Mutations in an antibody Fv directed at an OsmC family peroxiredoxin

The target is an OsmC family peroxiredoxin from a Gammaproteobacteria bacterium: MPGFTMQIHLIEETKIQMSDFEEDELEISLETEAHYFGAMPMFVASLGRCTFAVLESYSMRLDLPVHDISMELSWEYGSKPTRISDIEMDICWPELPDKRVKAVERAAHLCTIHNTINQCVDIVTKVNAK

The starting Fv, with its heavy and light chains each numbered sequentially: VH: EVQLVQSGAEVKKPGASVKVSCKASGYSFSEDTIYWVRQAPGQGLEWIGEINIVLELTNFNEKFKSRATLTVDTSTSTAYLELSSLRSEDTAVYYCARLGQETYWGQGTLVTVSS VL: DIQMTQSPSSLSASVGDRVTITCKASQNVYKNLAWFQQKPGKAPKGLIYSATNLQSGVPSRFSGSGSGTDFTLTISSLQPEDFATYYCQQDFSATITFGQGTKVEIK

All structures and binding outcomes described here are computed predictions, and none has been measured.

1. The first candidate has threonine in place of heavy Ser28, aspartate in place of heavy Glu56 and glycine in place of heavy Gln101, and it performs about as well in silico as the starting Fv. Heavy position 28 makes no lasting contact with either side chain, and both acids at heavy 56 merely graze target Arg61. Glycine gives up the glutamine's faint contact with target Asp98 and Lys99. The starting Fv remains the working design.

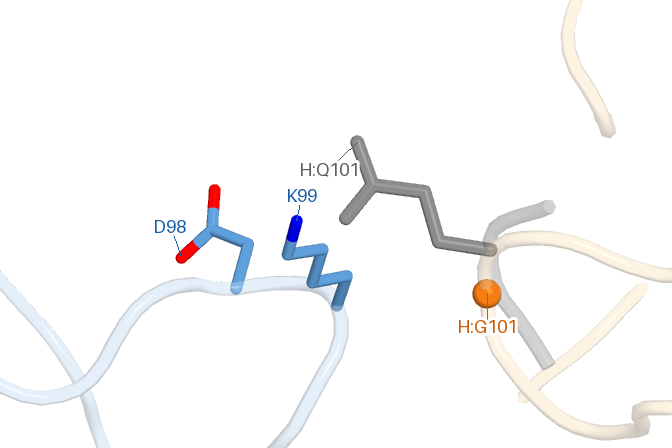
Glycine in place of heavy Gln101 beside target Asp98 and Lys99, with the old residue in gray, the new in orange and the target's in blue. Here and below, any dashes link polar atoms that lie close in one sampled model; the text goes by what most predictions agree on, which may be fewer bonds.

2. With tyrosine in place of light Asp91 and threonine in place of light Ile96, the Fv is expected to be a far weaker binder. In the working design, the aspartate forms a salt bridge with target Lys102 and a backbone hydrogen bond to target Arg106, while the isoleucine rests against that arginine. The candidate cannot be placed on the target with confidence. Loss of the charge pair or of nonpolar surface beside the arginine may be responsible, and neither mutation is kept.

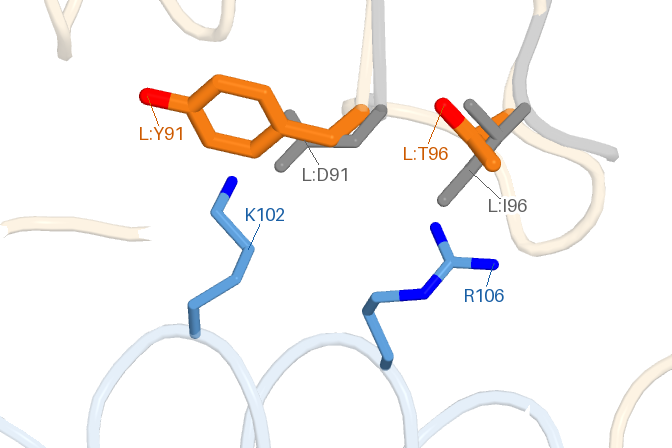
Tyrosine in place of light Asp91 and threonine in place of light Ile96, overlaid on the earlier pose with target Lys102 and Arg106.

3. Leucine in place of light Tyr30, glycine in place of light Ala94 and arginine in place of light Ile96 make the Fv much less likely to bind, by the model. Beforehand, the tyrosine brushes target Glu88, the alanine's backbone bonds to target Arg106, and the isoleucine lies against that same residue. No reliable pose emerges afterwards. Repulsion between the new arginine and target Arg106 is plausible, although glycine could also loosen the loop. The working design stands.

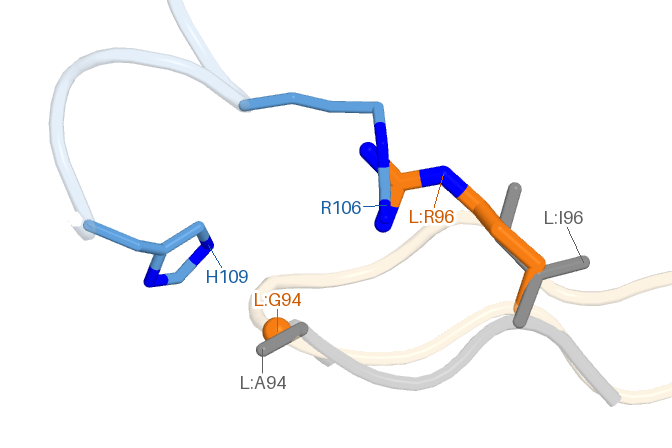
Glycine in place of light Ala94 and arginine in place of light Ile96, overlaid on the earlier pose with target Arg106 and His109.

4. Tyrosine in place of light Ser93 leaves the candidate level with the working design by the score. This position hydrogen-bonds to target Arg106 through its backbone both before and after, which probably explains why a much larger side chain is tolerated. Nearby, light Asn32 shifts its hydrogen bond from target Lys102 to Glu105. The serine stays.

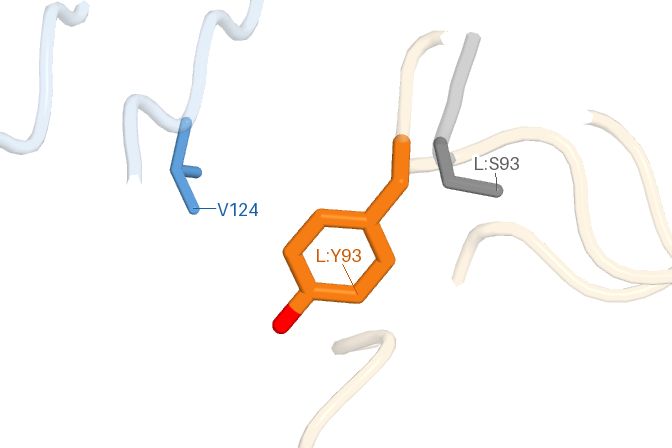
Tyrosine in place of light Ser93, shown with target Val124.

5. A candidate with glycine in place of heavy Leu57, leucine in place of light Phe92 and lysine in place of light Ala94 outperforms the working design in silico. The lysine preserves the backbone bond to target Arg106 and adds packing against target His109. Light Leu92 skims both of those residues, whereas phenylalanine skims only the histidine. Glycine surrenders most of the contact between heavy Leu57 and target Leu110. The lysine's longer reach may account for the gain, but no mutation is isolated, and all three enter the working design.

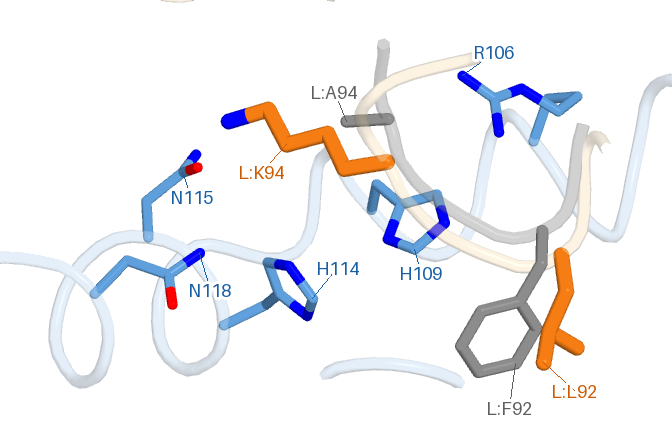
Lysine in place of light Ala94 and leucine in place of light Phe92, with target Arg106, His109 and Asn115.

6. Valine in place of heavy Thr33, aspartate in place of light Asn32 and glutamate in place of light Ser93 give an Fv about equally likely to bind, by the model. Valine sits more firmly on target Ala103, glutamate retains the backbone bond to target Arg106, and light Lys94 gains a backbone bond to target His109. The aspartate turns a hydrogen bond with target Lys102 into a salt bridge but also lies near target Glu105, so attraction and repulsion may cancel. None is carried forward.

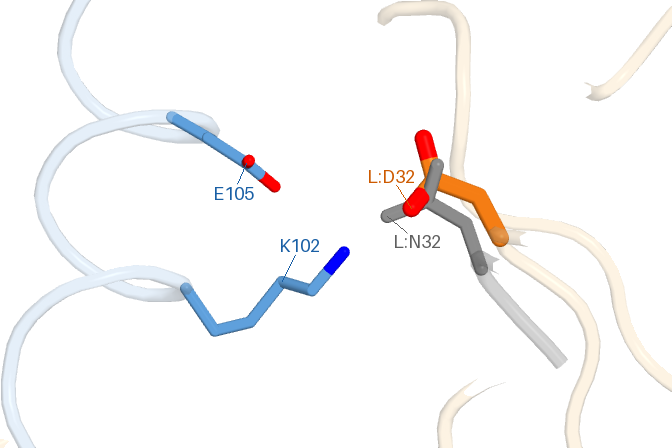
Aspartate in place of light Asn32, with target Lys102 and Glu105.

7. This candidate combines serine in place of heavy Gly57, glutamate in place of light Asp91 and isoleucine in place of light Ser93, and it is far inferior by the score. The original glycine has only slight contact with target Leu110, but both light residues make backbone bonds to target Arg106, and the aspartate pairs with target Lys102. The new pose is too uncertain to interpret, so a disturbance of this light loop is only a conjecture. The working design is unchanged.

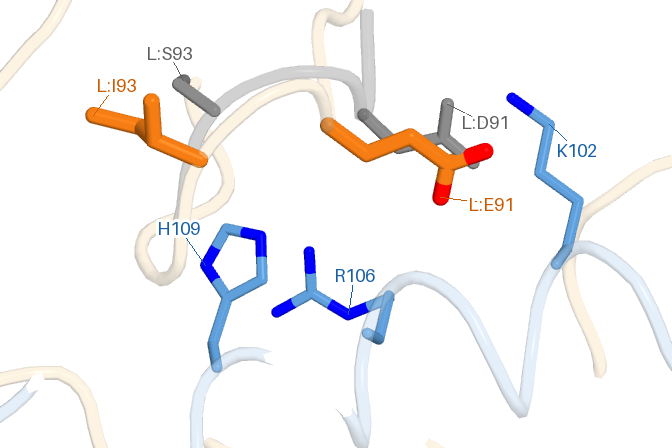
Glutamate in place of light Asp91 and isoleucine in place of light Ser93, with target Lys102, Arg106 and His109.

8. Given tryptophan in place of heavy Glu50 and lysine in place of light Ile96, the Fv underperforms badly in silico. Both original residues lie against target Arg106, and the glutamate forms a salt bridge with it. The prediction settles on no trustworthy arrangement for the candidate. Removing an acid while adding bulk and positive charge probably makes the site inhospitable to the arginine, and both mutations are dropped.

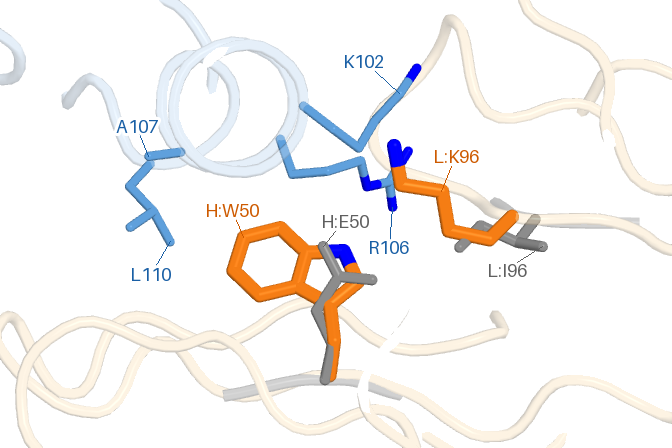
Tryptophan in place of heavy Glu50 and lysine in place of light Ile96, overlaid on the earlier pose with target Lys102, Arg106, Ala107 and Leu110.

9. Proline in place of heavy Leu55, aspartate in place of heavy Gly57 and proline in place of light Leu92 are expected to yield a much weaker binder. Heavy Leu55 ordinarily covers target Ser57, Tyr58 and Leu110, while the other two positions make only glancing contacts. The candidate has no dependable pose. The prolines may distort their loops, and the leucine's packing may be missed, but the aspartate cannot be excluded as a cause. None is adopted.

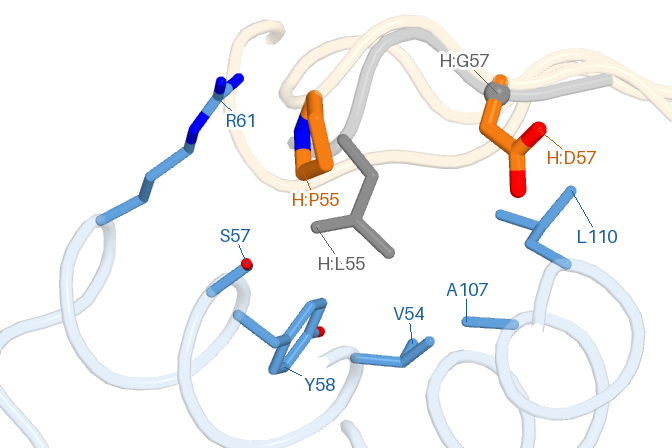
Proline in place of heavy Leu55 and aspartate in place of heavy Gly57, overlaid on the earlier pose with target Ser57, Tyr58, Arg61 and Leu110.

10. With glutamate in place of light Asp91 and threonine in place of light Ile96, the candidate is less likely to bind, by the model. Glutamate still lies against target Lys102 and keeps the backbone bond to target Arg106, but the salt bridge disappears, suggesting that the acid's length matters as well as its charge. The smaller threonine scarcely reaches the arginine that isoleucine presses against. A new backbone bond from light Leu92 to target His109 apparently fails to compensate, and the working design holds.

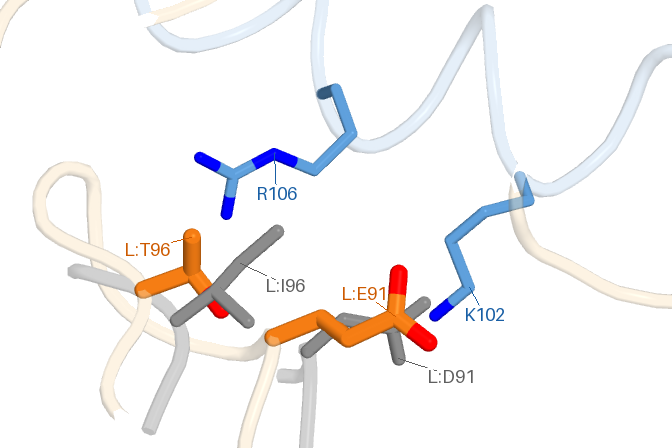
Glutamate in place of light Asp91 and threonine in place of light Ile96, with target Lys102 and Arg106.

11. Isoleucine in place of heavy Asn52 and tyrosine in place of light Asn32 produce a candidate that is superior by the score. Where the heavy asparagine only grazes target Tyr58, Ala103 and Ala107, isoleucine fits against target Arg106 and Ala107. The tyrosine exchanges a hydrogen bond to target Lys102 for one to Glu105 and lies along target Glu105 and Lys126. Light Leu92 also settles onto target Val124. Both new side chains seem to fill space that the asparagines leave open, and they join the working design together, their separate contributions unknown.

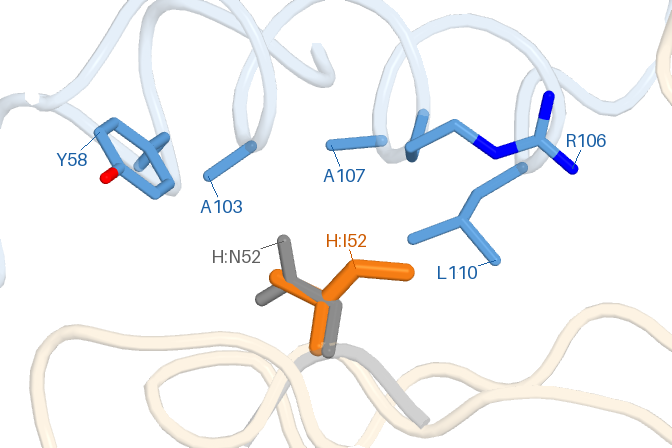
Isoleucine in place of heavy Asn52, with target Tyr58, Ala103, Arg106, Ala107 and Leu110.

12. The candidate bearing aspartate in place of heavy Glu50, glutamine in place of heavy Ile52 and glutamine in place of heavy Leu99 underperforms in silico. The shorter acid keeps the salt bridge to target Arg106 but loses its packing there. Heavy Gln52 also leaves the arginine, lying instead against target Tyr58, Ala103 and Ala107. Heavy Gln99 brushes target Lys102, where leucine has no consistent contact. Elsewhere, heavy Glu31 loses its salt bridge to target Arg100 and moves against target Lys99. A looser fit around the target's Arg106 may explain the decline, although heavy Thr33 gains contact with it. The mutations are set aside.

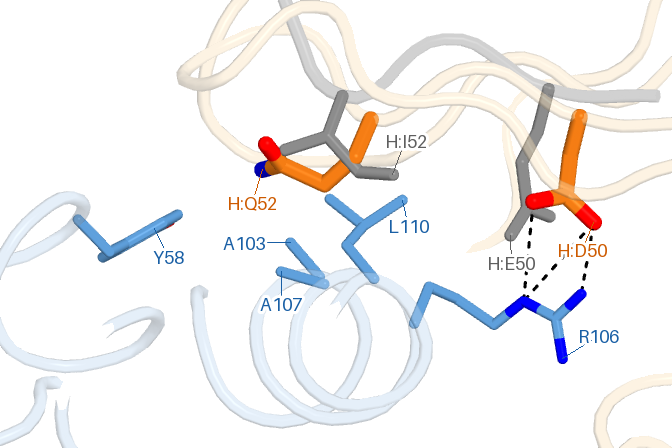
Glutamine in place of heavy Ile52 and aspartate in place of heavy Glu50, with target Tyr58, Ala103, Arg106 and Ala107.

13. With valine in place of light Tyr32 and aspartate in place of light Ile96, the Fv is expected to be a weaker binder. Valine forfeits the tyrosine's contacts with target Glu105 and Lys126 and only just reaches target Lys102, while light Leu92 loses its packing on target Val124. Aspartate replaces nonpolar contact with target Arg106 by a salt bridge. That added charge pair appears insufficient to offset the lost packing, and neither mutation is retained.

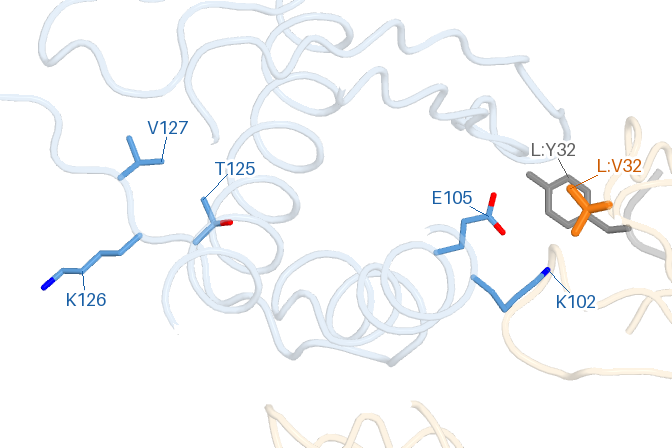
Valine in place of light Tyr32, with target Lys102, Glu105 and Lys126.

14. Tyrosine in place of heavy Gly100 and arginine in place of light Lys94 make no appreciable difference in silico. The tyrosine leans on target Lys102, whereas glycine has no stable contact. Arginine retains the lysine's backbone bond to target Arg106 and its packing on target His109, but loses the hydrogen bond to target Asn115. The gain and loss may balance, or both may be minor. The working design stays as it is.

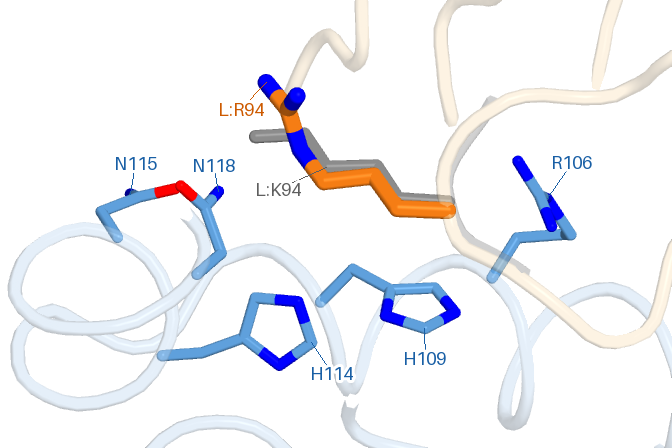
Arginine in place of light Lys94, with target Arg106, His109 and Asn115.

15. Glycine in place of heavy Gln101, on its own, makes the Fv more likely to bind, by the model. The glutamine has no persistent contact here and glycine only skims target Lys102, so local contacts do not explain the gain. Elsewhere, heavy Ile52 reaches target Leu110 and heavy Ser30 gains a backbone bond to target Arg100, while heavy Glu31 trades its bonds with that arginine for packing on target Lys99. Glycine may let the loops settle differently. Since the first candidate includes this mutation without improving, its benefit seems to depend on the accompanying sequence. It is carried forward.

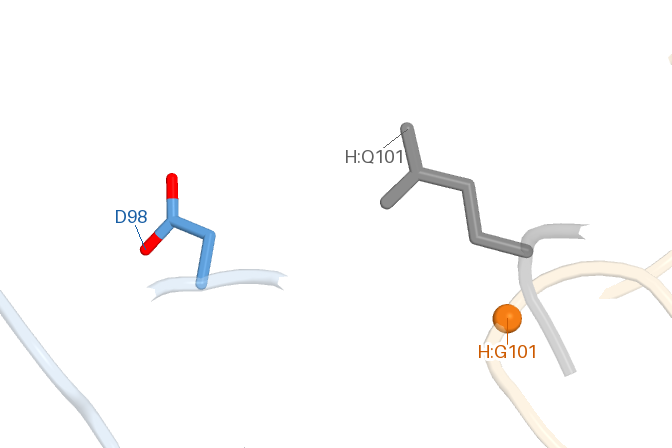
Glycine in place of heavy Gln101, shown with target Asp98.

Candidate 15 is the best design overall and is expected to be a far stronger binder than the starting Fv, although its interface is predicted with only moderate confidence. It differs from the start in carrying heavy Ile52, Gly57 and Gly101 and light Tyr32, Leu92 and Lys94.

Its sequence is: VH: EVQLVQSGAEVKKPGASVKVSCKASGYSFSEDTIYWVRQAPGQGLEWIGEIIIVLEGTNFNEKFKSRATLTVDTSTSTAYLELSSLRSEDTAVYYCARLGGETYWGQGTLVTVSS VL: DIQMTQSPSSLSASVGDRVTITCKASQNVYKYLAWFQQKPGKAPKGLIYSATNLQSGVPSRFSGSGSGTDFTLTISSLQPEDFATYYCQQDLSKTITFGQGTKVEIK

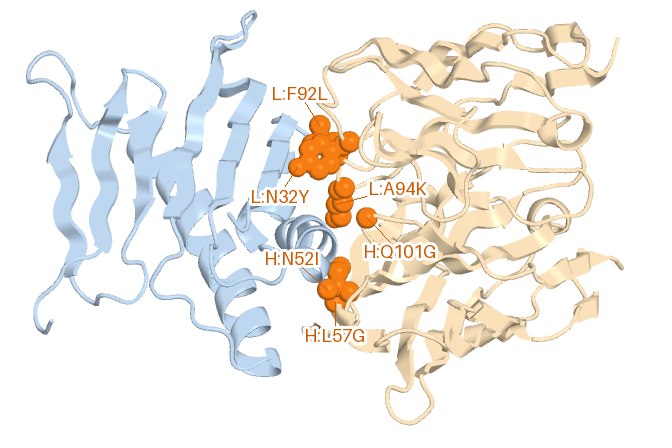
The whole final complex, with the target in pale blue, the binder in pale orange and the side chains that differ from the start as orange spheres.

The predictions favor a binder that encloses target Arg106 with both charge and close packing. Glutamate at heavy 50 supplies the salt bridge, isoleucines at heavy 52 and light 96 supply nonpolar surface, and the backbone at light 91, 93 and 94 supplies hydrogen bonds. Around this center they favor a short acid at light 91 for target Lys102, tyrosine at light 32 for target Glu105 and Lys126, and a long side chain such as lysine at light 94 for target His109. Nonpolar residues extend the interface, with heavy Val54 and Leu55 around target Tyr58 and light Leu92 on target Val124. In this setting glycine is preferred to glutamine at heavy 101, the only gain traced to a single mutation.

What to avoid is inferred from combined mutations and is therefore less certain. The predictions disfavor charged or polar residues at light 96, especially positive ones beside target Arg106, as well as resizing or removing the acids at heavy 50 and light 91. They also weigh against glutamine at heavy 52, valine at light 32, and prolines at heavy 55 and light 92. On the whole, they favor better packing around the central salt bridges over the addition of new ones.